Q: What surface does this 68-residue minibinder cover on its target, a family IA HAD hydrolase from Bacteroidales?

Target: MDNNQPIAALFDLDGVIVDTESQYTLFWRRQGEAYRPDMPHFEQRIKGMTLTQILEFFADQPGIPERIQEELNQFETRMDYTYIPGATDFIRALRTQDIRTAVVTSSNTKKMENVYRAHPEFTSLFDRIFTAEDFQHSKPDPDCYLLGARVFGTVPERCFVFEDSFNGLLAGRRAGMTVIGLSTTNPEAAIRNLADVVIPDFTGFSVEKMHALIRQ

Starting binder: MRSKLSPEERKEGAELYKNFRKYGKSKGKDLDEMSYNEIMSLFMKYMDENADDSMDMIELMVEFLNSL

Backbone model:
């Protein structure tokens, strides 16, 4: 019997597995045009903010934060959840090599229903899917990634985190894990010091390249 | 959400943010008009130009910004 603890690959969802950033940018541009026309380029101003932070821009307009939330929920039912190039092939390669795979997302279970509808095979790609309801603390707290290690019965040194955001990259580093950054949301130069490697997508990446990050 | 920063760390974060704001002004940037991602991108450049890539300072800035 193999006495080694399992290796785990822990993936953020948006901007890592699914290419959703441009669609959210479009959504928020429309909200800015409708409700904050005094703020040109609203969708650029709110990049990287939490939903709670974004909705504060509308707090002085009664009923508007609630309307935006409802419109966001409906938008998410119609979004295109196209996979980041090479993502599904890479994840299947991990599973073929008996590497544990999980999603670690700040999305809630309601949003995940839309992902499952768009991709009926999605749950077969992962051993576990952890959503916002599973965590006590948001990224950049390492809680969410440390939960992944505990559930798989492994240690941070055998875990790999795939992230695109400053808060997510920092969460992975604070967990003591190997961090692969994706330059899907932020340019490589902005995030390179927060990751062990930065890739634009998975088409040039492999399980061998992933293992090579910890050989030293 | 309450800040995870001790009073001393919050003071250090405020000083770091003050110095970072001066750097931003020297580059024609107003932090108050920038997104979180824009602020963090500029901050990483600031740290790189000062030859100070300490994770402690990066973590302090992230925690300080999240406490605002």
């Amino acid at each position: 019997m193999d006495n080694n603890q399992p290796i785990a690959a822990l993936f953020d969802l948006d901007g890592v597995i699914v290419d959703t950033e441009s669609q959210y940018t479009l959504f928020w541009r429309r909200q800015g045009e409708a409700y904050r026309p005094d703020m040109p380029h609203f969708e650029q101003r709110i990049k990287g903010m939490t939903l709670t932070q974004i909705l504060e821009f509308f707090a002085d307009q009664p009923g508007i934060p609630e309307r935006i939330q409802e419109e966001l929920n409906q938008f998410e039912t119609r979004m295109d959840y196209t996979y980041i190039p090479g993502a599904t092939d890479f994840i299947r390669a991990l599973r073929t090599q008996d590497i544990r795979t999980a999603v670690v997302t700040s999305s809630n279970t309601k949003k995940m229903e839309n992902v499952y509808r768009a991709h009926p095979e999605f749950t077969s790609l992962f051993d576990r899917i952890f959503t916002a309801e599973d965590f006590q603390h948001s990224k950049p707290d390492p809680d969410c990634y440390l939960l992944g290690a505990r559930v798989f019965g492994t240690v941070p040194e055998r875990c790999f985190v795939f992230e695109d955001s400053f808060n997510g990259l920092l969460a992975g580093r604070r967990a003591g894990m190997t961090v692969i950054g994706l330059s899907t949301t932020n340019p490589e130069a902005a995030i390179r010091n927060l990751a062990d490697v930065v890739i634009p997508d998975f088409t040039g990446f492999s399980v061998e390249k992933m293992h090579a990050l910890i050989r030293q | 959400m309450r800040s995870k920063l001790s009073p001393e760390e919050r003071k250090e974060g405020a000083e770091l943010y003050k110095n970072f704001r001066k750097y931003g002004k020297s580059k024609g940037k107003d932090l108050d008009e920038m997104s979180y991602n824009e602020i963090m991108s500029l901050f990483m450049k600031y740290m790189d130009e000062n030859a100070d890539d300490s994770m402690d300072m990066i973590e302090l800035m992230v925690e300080f910004l999240n406490s605002l």

A: It covers a hydrophobic patch formed by the target's Phe166, Leu170 and Leu194, along with charged target residues such as Arg45, Lys47 and Arg174. All structures and binding effects here are model predictions, and experiments might disagree.

Q: If built, would the binder's Ser41→Thr variant beat the starting design?

A: Probably not; they are predicted to be even. In the second helix, serine grazes target Phe166 and Ala190, while threonine rests against Ala190. Binder Ser35 also gains a hydrogen bond to the target's Lys47 backbone, without evident benefit.

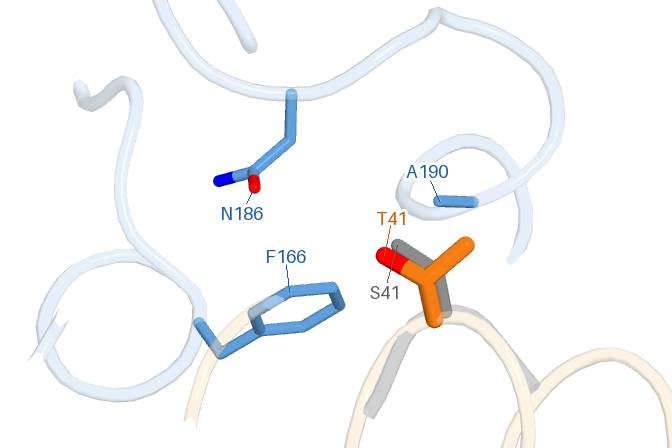
Ser41→Thr near target Phe166 and Ala190, with the old side chain gray, the new one orange and target residues blue. The close-ups each come from a single predicted structure, whose polar contacts are dashed; a bond that most other predictions lack is treated as absent in the text.

Q: Is Asn37→Leu predicted to strengthen or weaken binding?

A: To weaken it greatly. Asn37 lies against target Lys47, and with leucine no reliable bound arrangement emerges. This spot may need a small polar side chain.

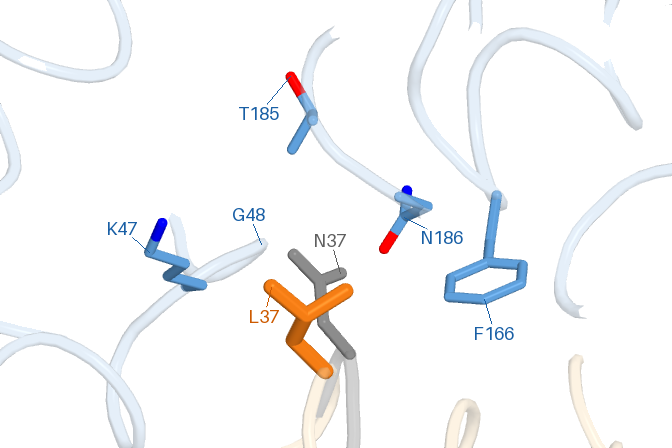
Asn37→Leu beside target Lys47 and Asn186.

Q: Is Ser35→Asp a help, a hindrance or neither?

A: A large predicted hindrance. This loop serine leans on target Arg45. Aspartate might seem a natural partner for arginine, yet the binder can no longer be placed with confidence.

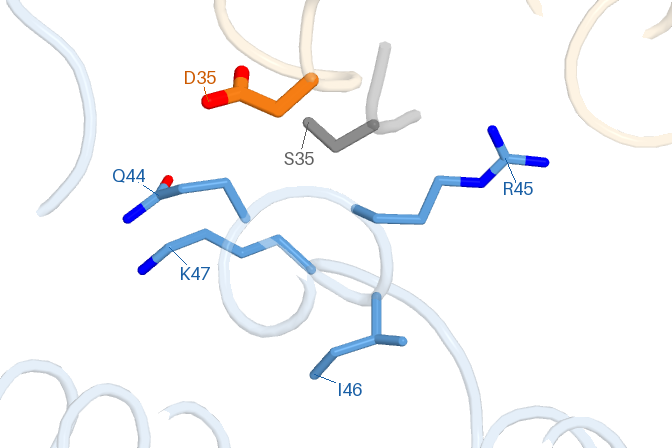
Ser35→Asp with target Gln44, Arg45 and Lys47.

Q: What happens if Tyr36→Phe and Asp48→Glu go in together?

A: Predicted binding increases, making this the running best. Tyr36 hydrogen-bonds to target Asn167; phenylalanine, lacking the hydroxyl, settles against target Gln44 and Phe166. Asp48 brushes target Asn193, whereas Glu48 has no lasting partner. Binder Asn66 now hydrogen-bonds to Asn167 and binder Glu59 forms a salt bridge with target Arg174, though binder Val62 leaves target Pro140. Neither edit can be credited alone.

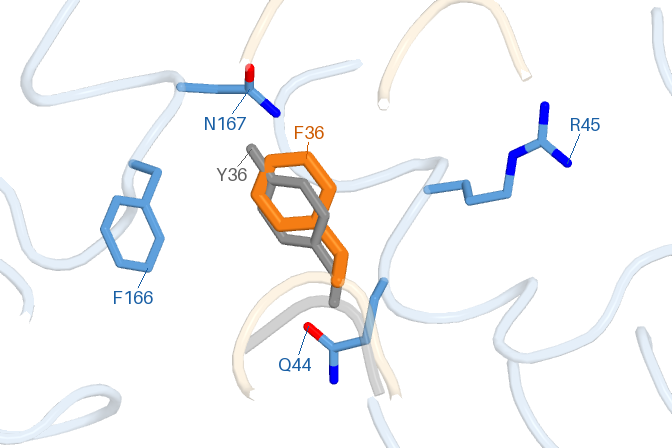
Tyr36→Phe among target Gln44, Phe166 and Asn167, with the old binder overlaid on the new pose.

Q: Is a variant with Asn37→Tyr and Ile58→Pro worth synthesizing for tighter binding?

A: No, it is expected to bind far worse, with no dependable pose. In the running best, Asn37 meets target Asn186 and Ile58 skims target Leu194. Tyrosine may crowd its site, proline may disrupt the third helix, or both.

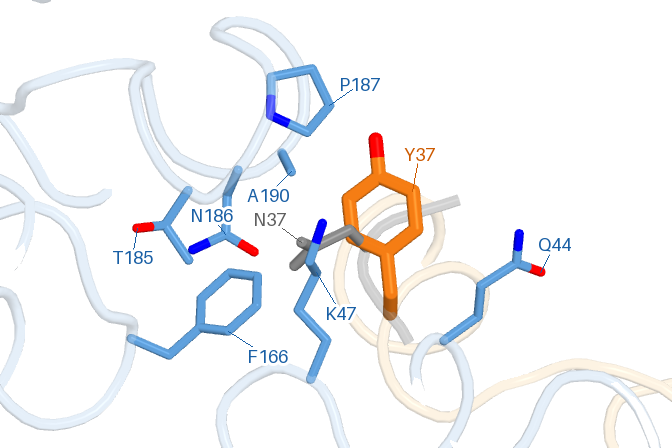
Asn37→Tyr near target Lys47, Phe166 and Asn186.

Q: Would Lys4→Val beat the running best?

A: Probably not; the prediction is a tie. Lys4, in a loop, forms a salt bridge with target Asp141, while valine makes no stable contact. That bridge appears dispensable, although new packing of binder Glu63 against target Arg174 might compensate.

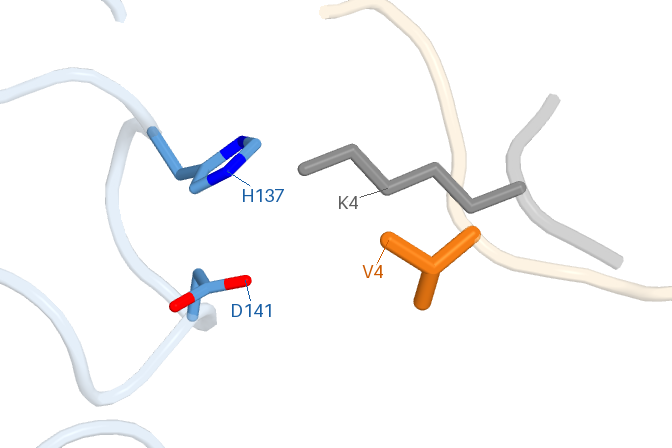
Lys4→Val with target His137 and Asp141.

Q: Does Glu63→Asn strengthen or weaken modelled binding?

A: It is predicted to weaken it. Glu63, in the third helix, pairs with the positive charge of target Arg174; the shorter, neutral asparagine only grazes target Pro140. Binder Glu59 gains packing against Arg174, apparently too little to replace the bridge.

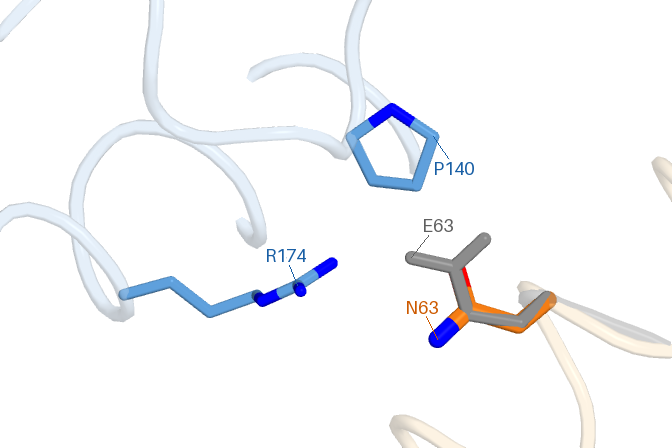
Glu63→Asn near target Pro140 and Arg174, with the old binder overlaid on the new pose.

Q: What is your verdict on Met40→Gln?

A: A severe hindrance, by prediction. Met40 reaches from the second helix to target Phe166, and glutamine leaves the pose uncertain. The two are similar in size, so burying a polar amide is the likely problem.

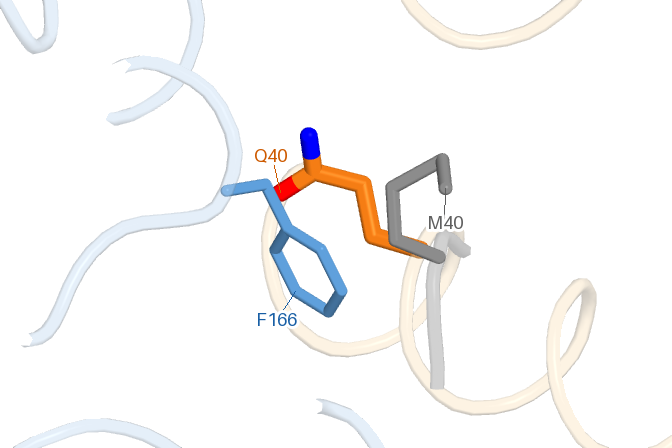
Met40→Gln beside target Phe166, with the variant overlaid on the earlier pose.

Q: Suppose Phe36→Glu is introduced. What happens to binding?

A: It is expected to decrease. The ring's contacts with target Gln44 and Phe166 give way to glutamate lying against target Gly48 and Phe166, with a hydrogen bond between its backbone and that of target Lys47. Binder Ile58 also meets target Asn193. Despite these contacts, a charge probably suits Phe166 less than a ring does.

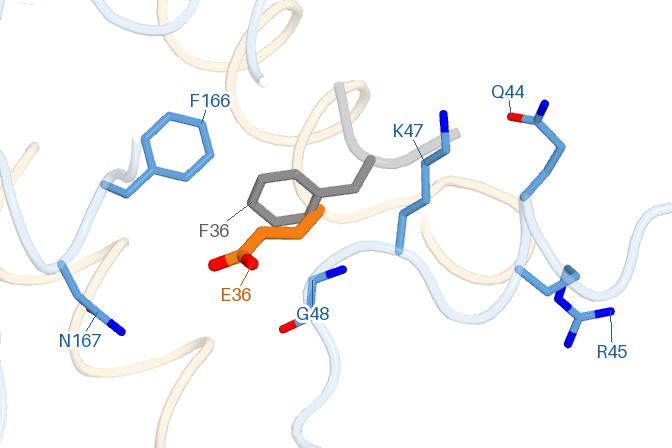
Phe36→Glu among target Gln44, Lys47, Gly48 and Phe166.

Q: Is Leu65→Lys with Leu68→Phe worth making?

A: No, predicted binding is much worse, and no convincing complex forms. Leu65 has no regular target contact and the terminal Leu68 only brushes target Arg45, so the contacts neither explain the loss nor single out an edit.

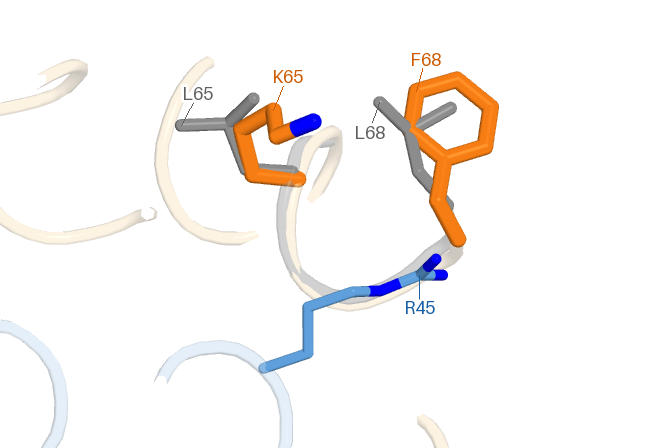
Leu65→Lys and Leu68→Phe with target Arg45, the variant overlaid on the earlier pose.

Q: Would Asn37→Leu, now alongside Phe36 and Glu48, outdo the running best?

A: Probably not; it is predicted to fall far short again. Here Asn37 rests on target Asn186, and leucine once more gives no trustworthy pose. Failure in both backgrounds suggests that the asparagine itself matters.

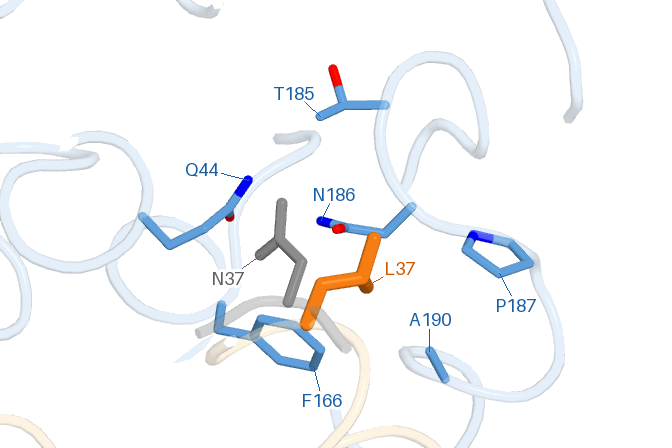
Asn37→Leu near target Phe166, Thr185 and Asn186.

Q: Should Asn66→Leu tighten or loosen binding?

A: The prediction is much looser binding, with no settled placement. Leucine cannot reproduce the side-chain hydrogen bond from Asn66 to target Asn167, which may anchor the end of the third helix.

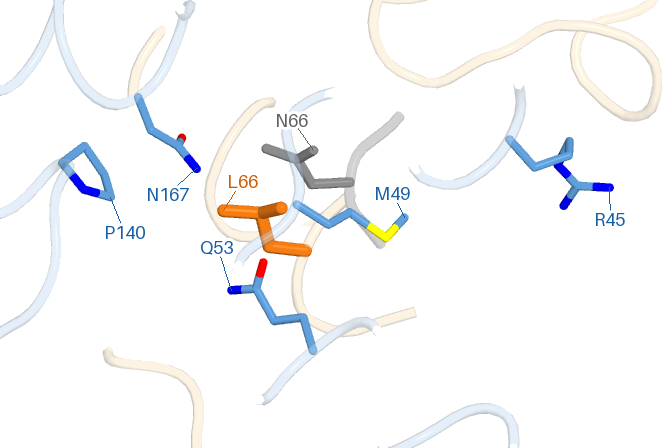
Asn66→Leu with target Met49, Pro140 and Asn167.

Q: Does Ser35→Gly help, hinder or do neither?

A: It is predicted to help, and joins the running best. Ser35 lies against target Gln44 and has a backbone hydrogen bond to target His41. Glycine only lightly touches target Gln44, Arg45 and Lys47, while binder Glu48 gains a salt bridge with target Arg192. Perhaps this loop benefits from room or flexibility, which would also fit aspartate's poor showing.

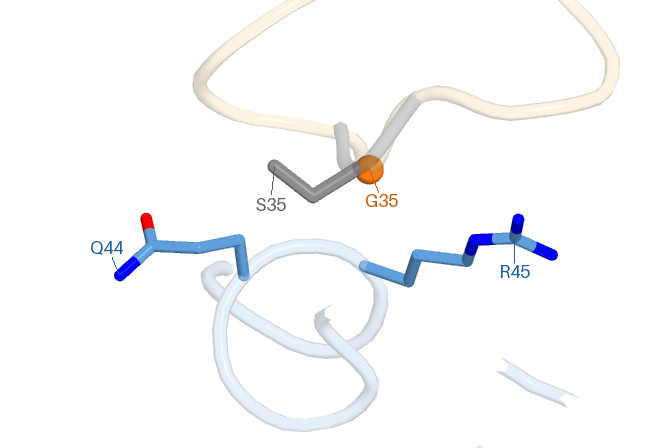
Ser35→Gly near target Gln44 and Arg45, with the old binder overlaid on the new pose.

Q: What does Ser6→Thr do to binding?

A: Computed binding stays put, so the edit is not kept. Neither side chain at this loop position holds a contact with the target.

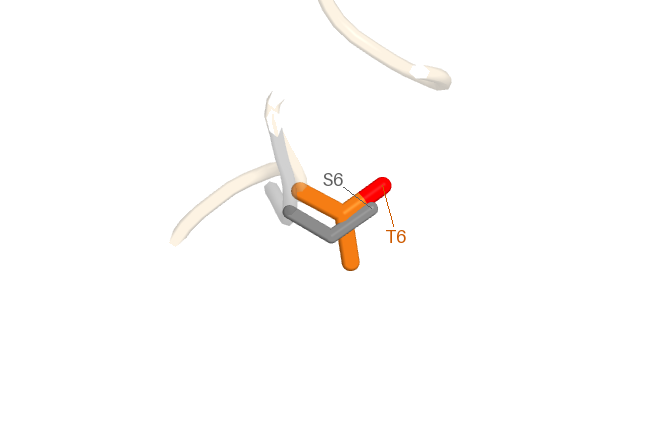
Ser6→Thr, with no target residue close enough to draw.

Q: Does Ile58→Leu merit synthesis?

A: No, it is expected to bind far worse. Leucine sits against target Leu194, which isoleucine scarcely reaches, but binder Phe36 shifts from target Phe166 to Asn167. The altered branching may tilt the binder at the expense of a more valuable contact.

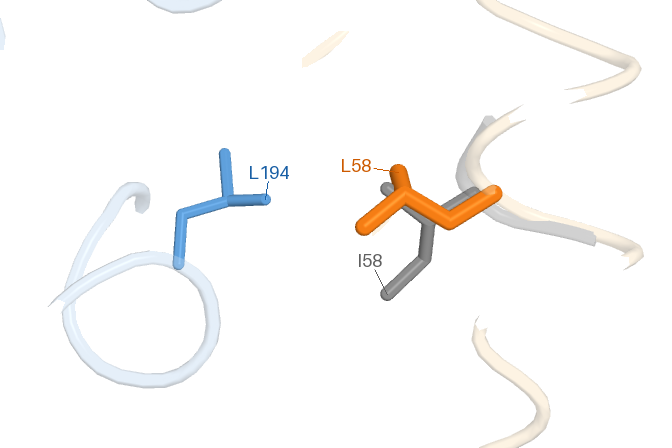
Ile58→Leu beside target Leu194.

Q: If built, would Lys4→Arg beat the running best?

A: Probably not; they are modelled as even. Arginine keeps the charge but loses the bridge to target Asp141. The bridge from binder Glu48 to target Arg192 also goes, while binder Gly35 gains a backbone hydrogen bond with target Arg45. Neither bridge looks essential.

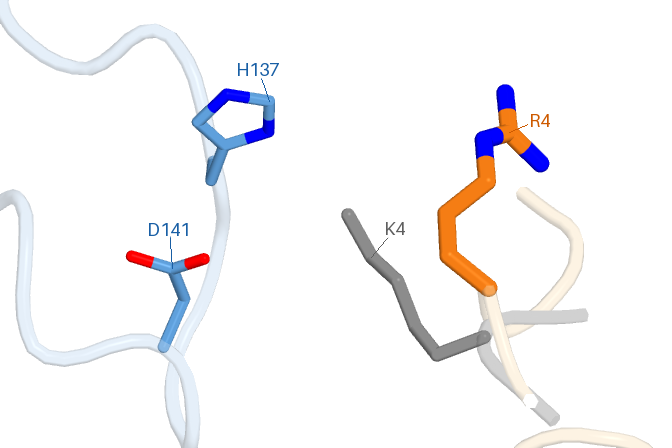
Lys4→Arg with target His137 and Asp141.

Q: Is Val62→Ile predicted to strengthen or weaken binding?

A: To strengthen it, so this becomes the running best. Both side chains press on target Leu170 from the third helix. With no new partner evident, isoleucine's extra carbon presumably fills that hydrophobic space better.

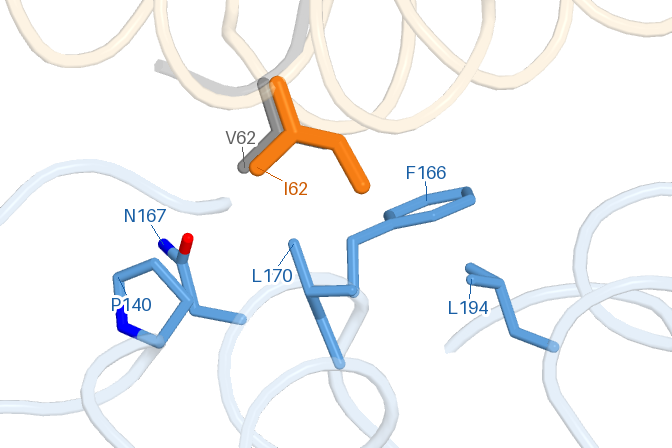
Val62→Ile among target Pro140, Phe166 and Leu170.

Q: And Asp56→Lys: help, hindrance or neither?

A: Neither, by prediction, and the running best stands. Neither residue at this third-helix position engages the target consistently, which probably explains why reversing the charge is tolerated.

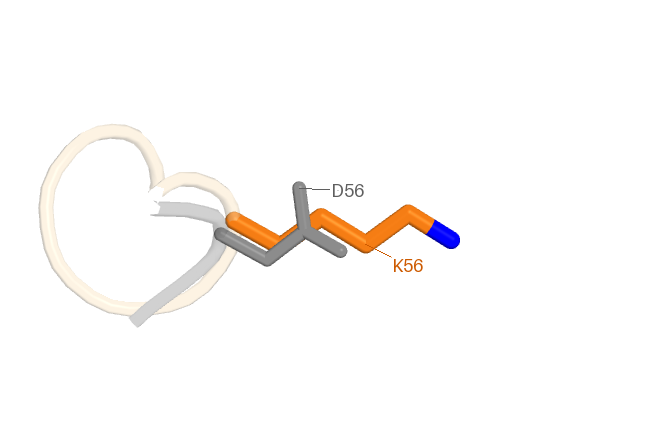
Asp56→Lys, with no target residue near enough to show.

Q: Which design is best overall?

A: The one carrying Ser35→Gly, Tyr36→Phe, Asp48→Glu and Val62→Ile. It has a confidently modelled interface and is predicted to bind far better than the starting design.

Its sequence: MRSKLSPEERKEGAELYKNFRKYGKSKGKDLDEMGFNEIMSLFMKYMEENADDSMDMIELMIEFLNSL

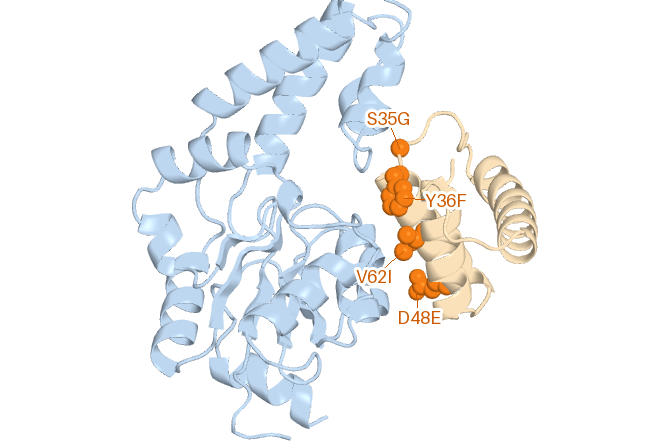
The whole final complex, target pale blue and binder pale orange, with side chains that differ from the start as orange spheres.

Q: What does this target want from a binder?

A: The predictions favor hydrophobic side chains of the right shape at the center: binder Phe36 and Met40 on target Phe166, Ile62 on target Leu170, and Ile58 on target Leu194. Binder Met44 and Met55 extend that surface, though no variant tests them.

Around this center, they favor glycine at binder position 35 and asparagine at 37, whose backbones hydrogen-bond to those of target Arg45 and Lys47. They also favor binder Asn66 bonding to target Asn167, and an acidic residue at binder position 63, joining Glu59 against target Arg174.

They argue against aspartate at binder position 35, glutamate at 36, leucine or tyrosine at 37 (the latter seen only with Pro58), glutamine at 40, asparagine at 63, and leucine at 58 or 66. The edits at binder positions 4, 6, 41 and 56 make little predicted difference.